Student: The target is a putative XRE family transcriptional regulator from Lactococcus.

Target sequence: MTNETLPLKKHRLLHDLTQKQVAEKIGVSKEAVSNWERGLTFPTPPNIDKLCELYDTNYTLINFYPNIPFNGISKHLTT

Starting minibinder: HHKLTAAEFAEILNLIGQKIPALPGAKKLMRLLMKLHAQVYVYTMKDPSAKNRRKAYKTAKKLLKAVKKNTDDKELINWVKMIVDSLN

Folding the sequences together gives this model.
């Protein structure tokens, strides 16, 4: 089990992509990508699938909450 | 009766998502989990209304039923039950 997730922005930057490039590849507006990365909106399941394919990652390795840490809670809930 | 914070919801949803790929019907289960996560996100981060709570509750119950059909993993079932109970 891994607790290492990255925000959407970090996944994008690791692939050297702009928000506009991601938007074009997925078929959404640049504003939609920006809003997801800022935590203002949550992507739909089909768009999550496209993001995972584009970033060569999976759903559980994405942190959708850039301002909320997850660590510590999962240890309590799993032990 | 257990109230979960936004961070606790996110962590439990992540734990559930880590177990689903090994199950029969994983694609359908993952889509249902993602739908639940979106509804929980709205409820916990944007608008904590009873209407949004009920939407998430309905999806959580569907997920619980679907998970029980595909596994006897009690830990996974209990994680989904924690979400259902918190939204009830």
């Amino acid at each position: 089990m891994t607790n290492e997730t990255l925000p959407l922005k970090k996944h994008r930057l690791l692939h050297d992509l702009t928000q506009k490039q991601v938007a074009e590849k997925i078929g959404v507006s640049k504003e939609a990508v920006s809003n997801w990365e800022r935590g203002l909106t949550f992507p739909t399941p089909p768009n999550i699938d496209k993001l995972c394919e584009l970033y060569d990652t999976n759903y559980t390795l994405i942190n959708f909450y850039p301002n909320i840490p997850f660590n510590g809670i999962s240890k309590h809930l799993t032990t | 009766h257990h109230k979960l914070t936004a961070a606790e919801f996110a962590e439990i949803l992540n734990l559930i998502g880590q177990k689903i790929p090994a199950l029969p019907g994983a694609k359908k289960l993952m889509r249902l989990l993602m739908k639940l996560h979106a509804q929980v996100y709205v409820y916990t981060m944007k608008d904590p209304s009873a209407k949004n709570r009920r939407k998430a509750y309905k999806t959580a119950k569907k997920l619980l039923k679907a998970v029980k059909k595909n596994t006897d993993d009690k830990e996974l079932i209990n994680w989904v039950k924690m979400i259902v109970d918190s939204l009830n």

Nothing here has been measured; every structure and every effect on binding is a model's prediction.

Student: In the first trial, the binder's Met34 changes to Phe. Is binding to the target preserved?

Tutor: No, it is predicted to be reduced. Met34, on the binder's second helix, rests against the target's Pro45, Ile48 and Tyr59. With Phe, no reliable bound arrangement emerges. A flexible methionine may follow that surface better than a rigid ring.

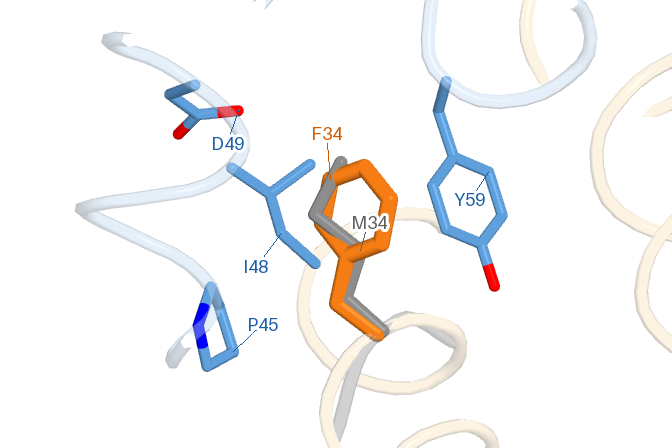
Met34 to Phe, overlaid on the earlier pose, with the old side chain gray, the new one orange and target Pro45, Ile48, Asp49 and Tyr59 blue. The close-ups each come from a single predicted structure, whose polar contacts are dashed; some don't hold up in repeat predictions, and the text doesn't count them.

Student: Does Leu15 to His confer improved recognition of the target?

Tutor: No, predicted recognition worsens sharply. Leu15, on the first helix, touches the target's Met1 and Ser74, while the His variant cannot be placed with confidence. The ring may fit poorly there, though these contacts don't explain so large a loss.

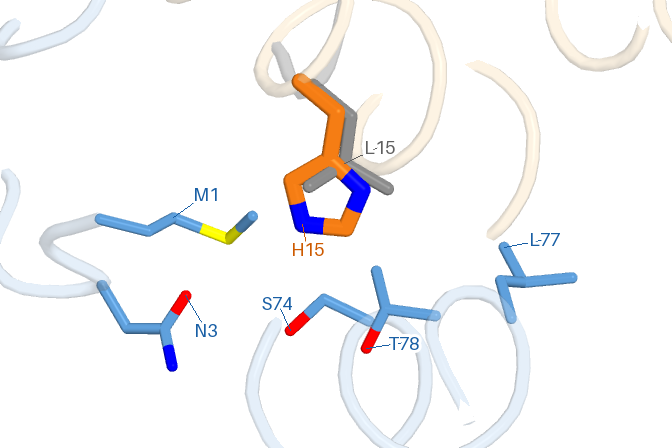
Leu15 to His, overlaid on the earlier pose, near target Met1, Ser74 and Leu77.

Student: Judge the Gly17 to Leu variant: does binding drop?

Tutor: Yes, it drops steeply in the prediction. Gly17, on the first helix, only grazes the target's Thr60, and Leu leaves the binding mode uncertain. Glycine has no side chain, so I infer that the helix passes too close for a bulky one.

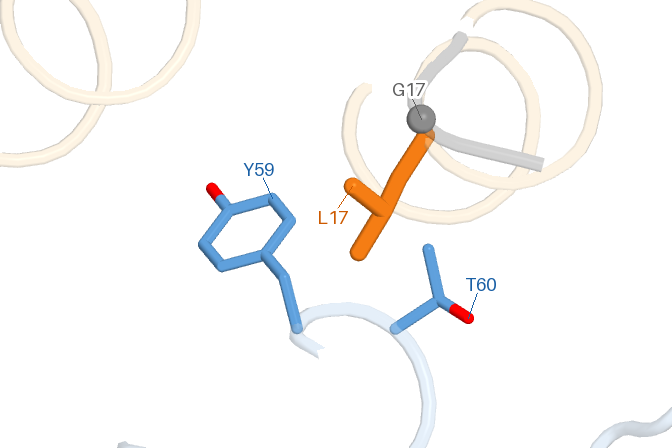
Gly17 to Leu, overlaid on the earlier pose, beside target Tyr59 and Thr60.

Student: Would the Glu11 to Met variant be predicted to bind less well than the incumbent, our best design so far?

Tutor: Yes, it is expected to bind less well. Glu11 lies along the target's Phe70, Ile73 and Ser74, and Met yields no dependable complex. Glutamate may suit this spot by offering its carbon stem for packing while its charged tip stays in water.

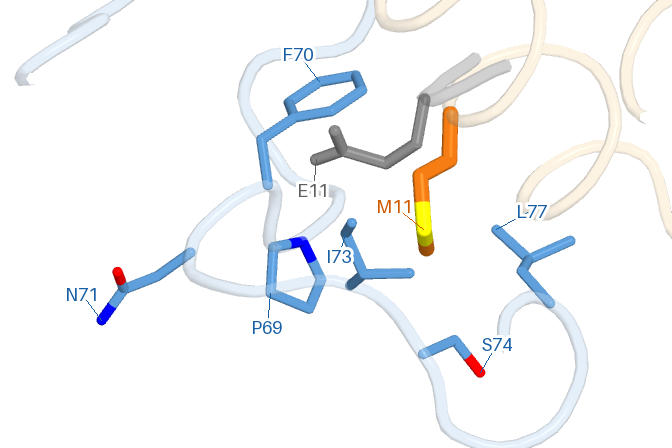
Glu11 to Met, with target Phe70, Ile73 and Ser74.

Student: Would the Tyr41 to Ile variant be expected to bind less well than the incumbent?

Tutor: Yes, much weaker binding is predicted. Tyr41, on the second helix, nestles against the target's Gly39, Phe42 and Tyr65 and hydrogen-bonds to the backbone of that glycine. Ile has neither the ring nor the hydroxyl, and the variant finds no convincing placement.

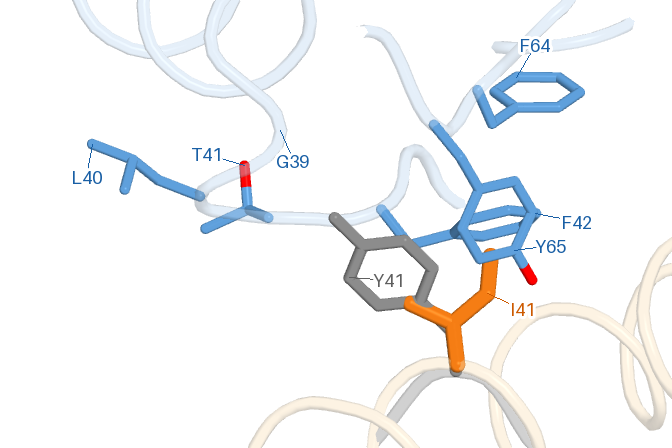
Tyr41 to Ile, overlaid on the earlier pose, among target Gly39, Phe42 and Tyr65.

Student: Before I put Tyr41 to Leu on the order sheet, tell me: does it hurt binding?

Tutor: Yes, predicted binding suffers badly, again with no trustworthy pose. Leu suits a helix better than Ile, so helix preference is probably not the issue. Neither can reproduce tyrosine's aromatic packing or its hydrogen bond to the target's Gly39.

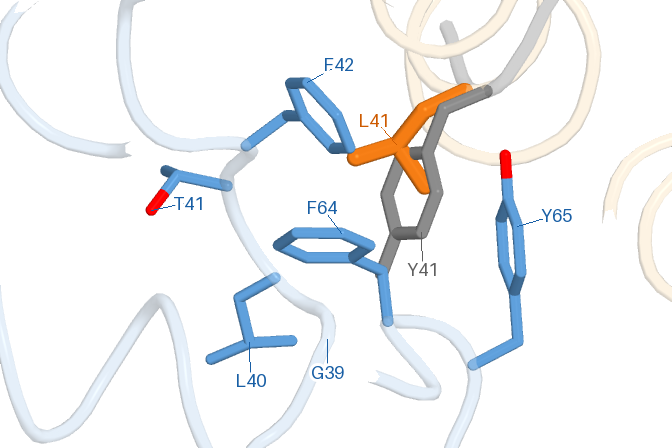
Tyr41 to Leu, with target Gly39, Phe42 and Tyr65.

Student: Is binding preserved in the Ala10 to Leu variant?

Tutor: No, it is predicted to be greatly reduced. Ala10, on the first helix, tucks its methyl group against the target's Tyr65 and Phe70. With Leu the model cannot settle on a complex, suggesting little spare room beside those rings.

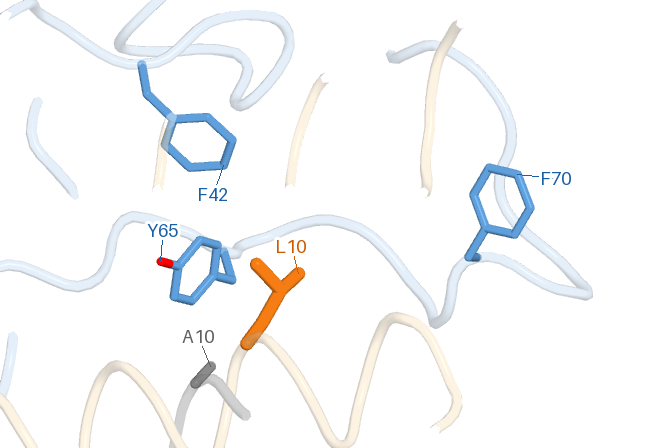
Ala10 to Leu, with target Phe42, Tyr65 and Phe70.

Student: Does Leu33 to Gly improve recognition?

Tutor: No, computed recognition worsens. Leu33, on the second helix, leans on the target's Tyr59. Gly removes that hydrophobic contact and tends to loosen helices, and either effect could explain why the docking becomes uncertain.

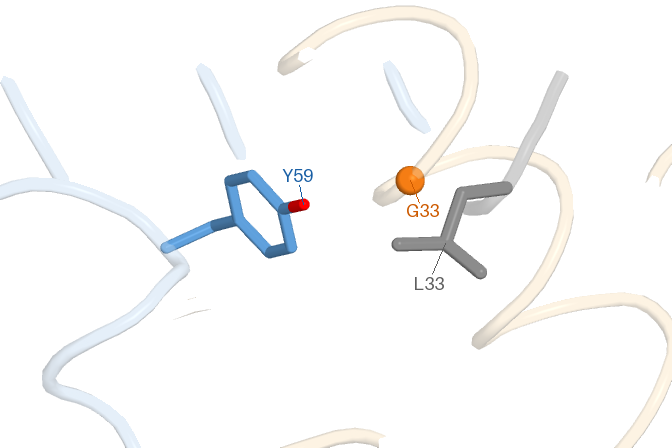
Leu33 to Gly, beside target Tyr59.

Student: Judge Leu15 to Met: does binding drop?

Tutor: Yes, predicted binding drops heavily. Leu's contacts with the target's Met1 and Ser74 give way to no clear binding mode. Met, like His, reaches farther than Leu, so length might matter, but the contacts leave the cause open.

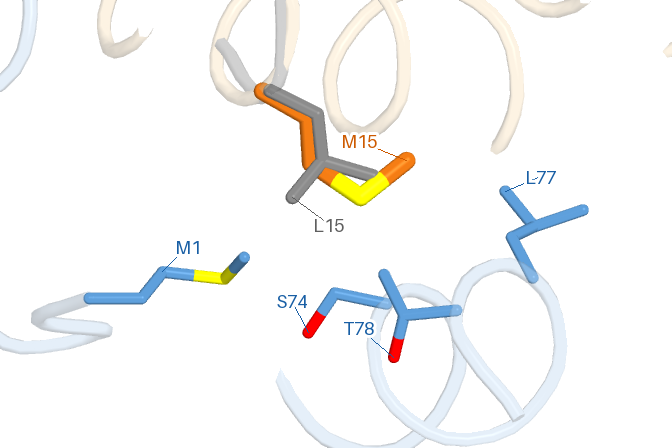
Leu15 to Met, overlaid on the earlier pose, near target Met1, Ser74 and Leu77.

Student: Would the Ala7 to Leu variant be predicted to bind less well than the incumbent?

Tutor: No, it is predicted to bind better, and it becomes the incumbent. Ala7, early in the first helix, merely brushes the target's Ile68, Pro69, Phe70 and Ile73. Leu reaches far enough to pack against Ile68 and Phe70. That hydrophobic gain apparently outweighs losses elsewhere: binder Glu8 leaves target Ile73, and binder His37 stops packing against target Tyr65.

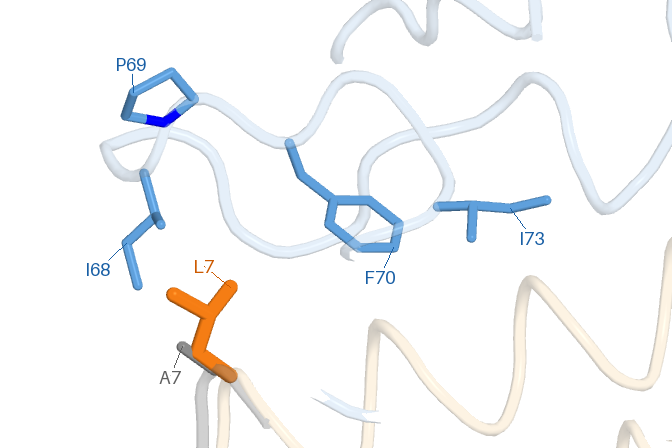
Ala7 to Leu, with target Ile68, Pro69, Phe70 and Ile73.

Student: Is weaker binding expected from Ala10 to Met together with Leu33 to Ala?

Tutor: Yes, far weaker binding is predicted. In the incumbent, Ala10 touches the target's Tyr65 and Leu33 its Tyr59, while the variant has no credible pose. Crowding at the first position and lost packing at the second are both plausible, and this trial cannot separate them.

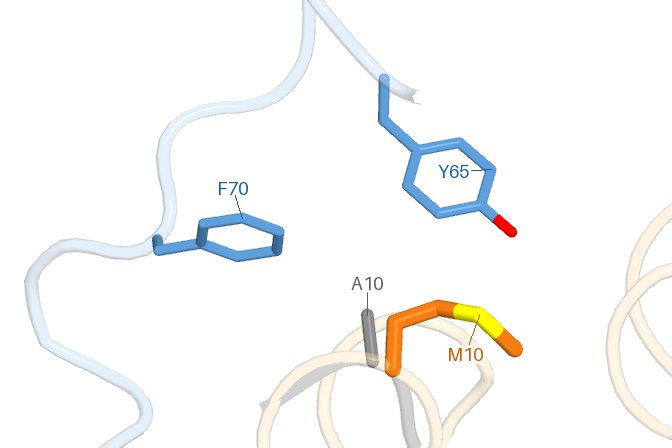
Ala10 to Met, with target Tyr65 and Phe70.

Student: Before I order Leu15 to Asn with Lys46 to Leu, does the pair hurt binding?

Tutor: No, it is predicted to help, and both substitutions join Leu7 in the incumbent. Leu15 by now only skims the target's Ile73, and the compact, polar Asn makes no lasting target contact. Lys46, on the second helix, hydrogen-bonds to the backbone of the target's Leu40, whereas Leu packs against that residue. Less exposed hydrophobic surface at 15 or new packing at 46 could be responsible; neither is isolated.

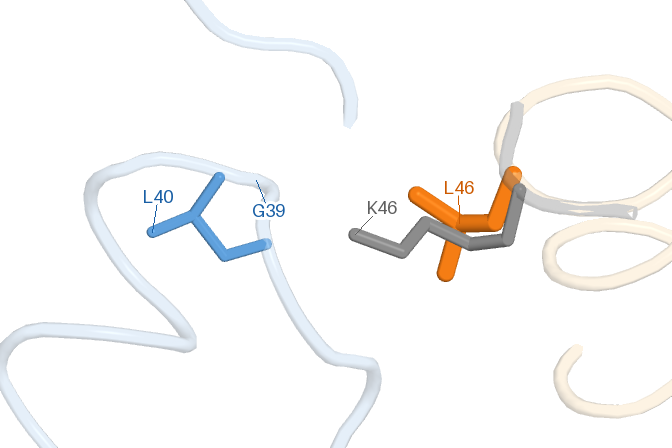
Lys46 to Leu, with target Gly39 and Leu40.

Student: Is binding preserved when Arg31 to Lys is combined with Ala38 to Tyr?

Tutor: No, the model has it falling a long way, with no reliable complex. Both sit on the second helix, where Arg31 forms a salt bridge with the target's Asp49 and Ala38 touches its Phe42. Lys keeps the charge but has less reach, and Tyr adds a large, rigid ring. Either or both could be at fault.

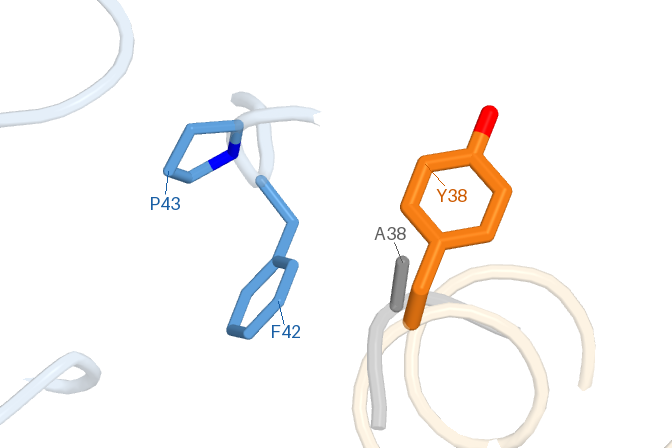
Ala38 to Tyr, with target Phe42 and Pro43.

Student: Does Ala38 to Met confer improved recognition?

Tutor: Yes, predicted recognition improves, and Met38 is carried into the incumbent. Ala reaches only the target's Phe42; Met keeps that contact and extends to Thr44 and Pro45. There seems to be room here for a slender hydrophobic chain that bends along the surface.

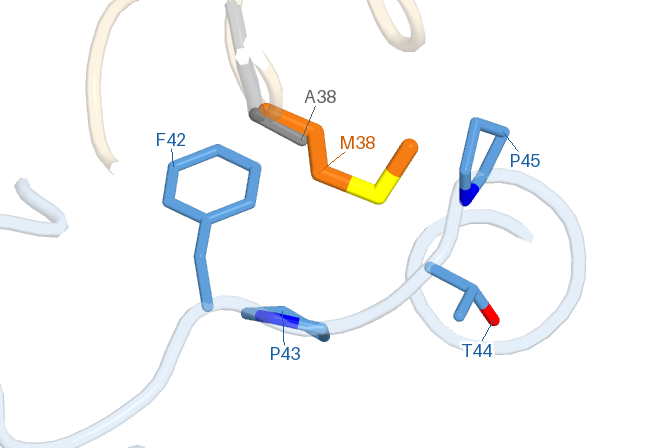
Ala38 to Met, with target Phe42, Pro43, Thr44 and Pro45.

Student: Judge His37 to Asn: does binding drop?

Tutor: Yes, a large drop is predicted. His37, on the second helix, sits among the target's Phe42, Tyr59 and Phe64 and hydrogen-bonds to Tyr59 and Tyr65. Asn retains the contacts with Phe42 and Tyr59, including that hydrogen bond, but loses Phe64 and Tyr65. Nearby, binder Met34 loses target Ile48, and binder Met38 loses target Thr44 and Pro45. The histidine ring probably helps seat this whole stretch.

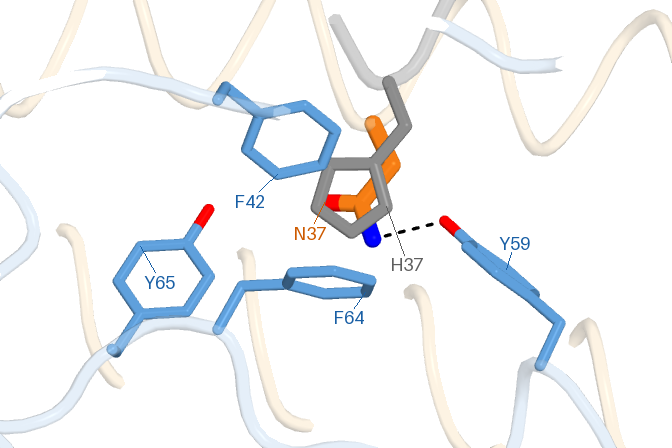
His37 to Asn, with target Phe42, Tyr59, Phe64 and Tyr65.

Student: Would the Ala10 to His variant be predicted to bind less well than the incumbent?

Tutor: Yes, much less well, according to the model. Ala10 contacts the target's Tyr65 and Phe70 in this incumbent, but His keeps only Tyr65. Binder Asn14 also loses its hydrogen bond to the backbone of target Thr60, and binder Met38 slips off target Thr44. As with Leu, extra bulk may push the binder out of position.

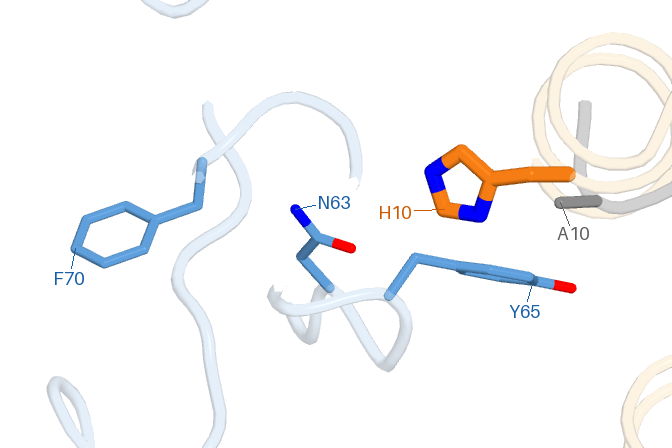
Ala10 to His, with target Asn63, Tyr65 and Phe70.

Student: Is weaker binding expected from Ala10 to Met paired with Met34 to Gln?

Tutor: Yes, considerably weaker binding is predicted. Met10 holds the target's Tyr65 but loses Phe70, which binder Leu7 also loses, although binder His37 regains packing against target Tyr65. Gln34 touches the target's Pro45, Ile48 and Tyr59 just as Met does, but brings a polar amide to a hydrophobic patch. Both substitutions could contribute.

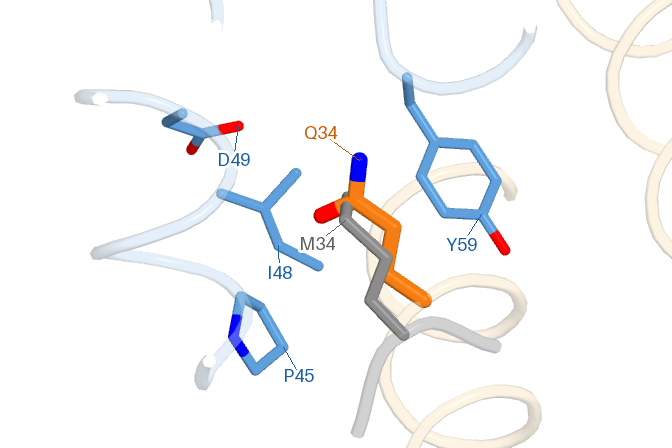
Met34 to Gln, with target Pro45, Ile48, Asp49 and Tyr59.

Student: Before Tyr41 to His goes on the order sheet, does it hurt binding?

Tutor: Yes, computed binding suffers severely, and the pose becomes uncertain. His is aromatic and can hydrogen-bond, but it is shorter than Tyr. It probably cannot both pack against the target's Phe42 and Tyr65 and reach the backbone of Gly39, a combination that Ile and Leu also fail to offer.

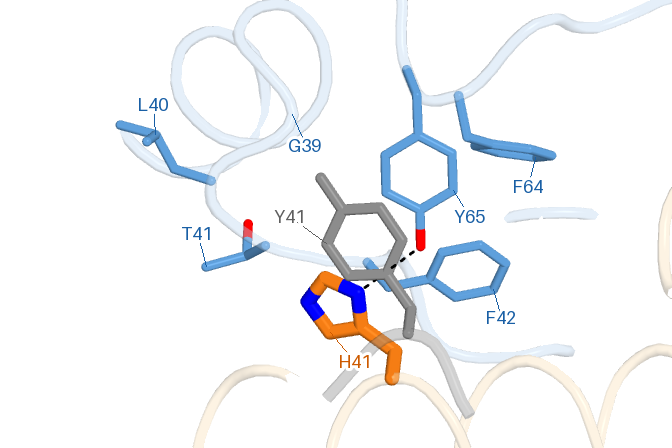
Tyr41 to His, with target Gly39, Phe42 and Tyr65.

Student: Which design is best overall?

Tutor: The one carrying Ala7 to Leu, Leu15 to Asn, Ala38 to Met and Lys46 to Leu. It is predicted to bind far better than the starting design, and its interface is modelled with confidence.

Final sequence: HHKLTALEFAEILNNIGQKIPALPGAKKLMRLLMKLHMQVYVYTMLDPSAKNRRKAYKTAKKLLKAVKKNTDDKELINWVKMIVDSLN

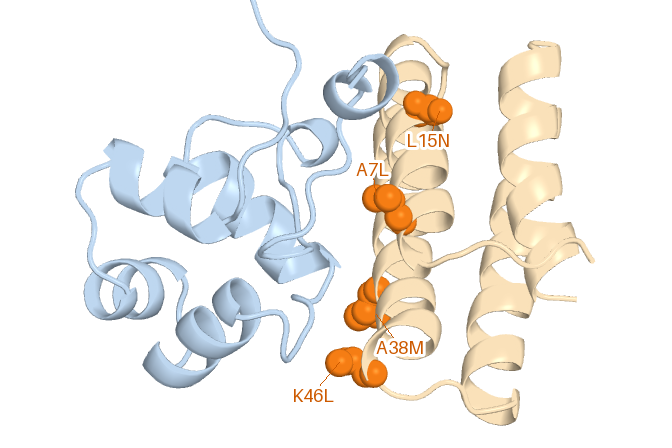
The final complex, with the target pale blue, the binder pale orange and the side chains that differ from the start as orange spheres.

Student: What does this target want from a binder?

Tutor: The predictions favor close packing against its aromatic residues, especially Phe42, Tyr59, Tyr65 and Phe70, supported by well-placed polar contacts.

On the binder's second helix, they favor His37 and Tyr41, whose rings both pack and hydrogen-bond. Flexible, hydrophobic methionines suit positions 34 and 38 on either side of target Pro45, and Leu33 covers target Tyr59. Binder Met30 and Met45 add packing and Arg31 pairs with target Asp49, though none of these is tested alone.

On the first helix, they favor a hydrophobic Leu7 and the original Glu11 against target Phe70, with tiny residues at 10 and 17. Binder Asn14 hydrogen-bonds to the backbone of target Thr60. Asn15 and Leu46 are supported only as a pair, and neither makes a steady target contact in the final model.

The predictions argue against bulk at binder positions 10 and 17, His or Met at 15, Phe at 34, Gly at 33, and smaller replacements for His37 or Tyr41. They favor added hydrophobic reach where the surface appears to leave room, as at 7 and 38.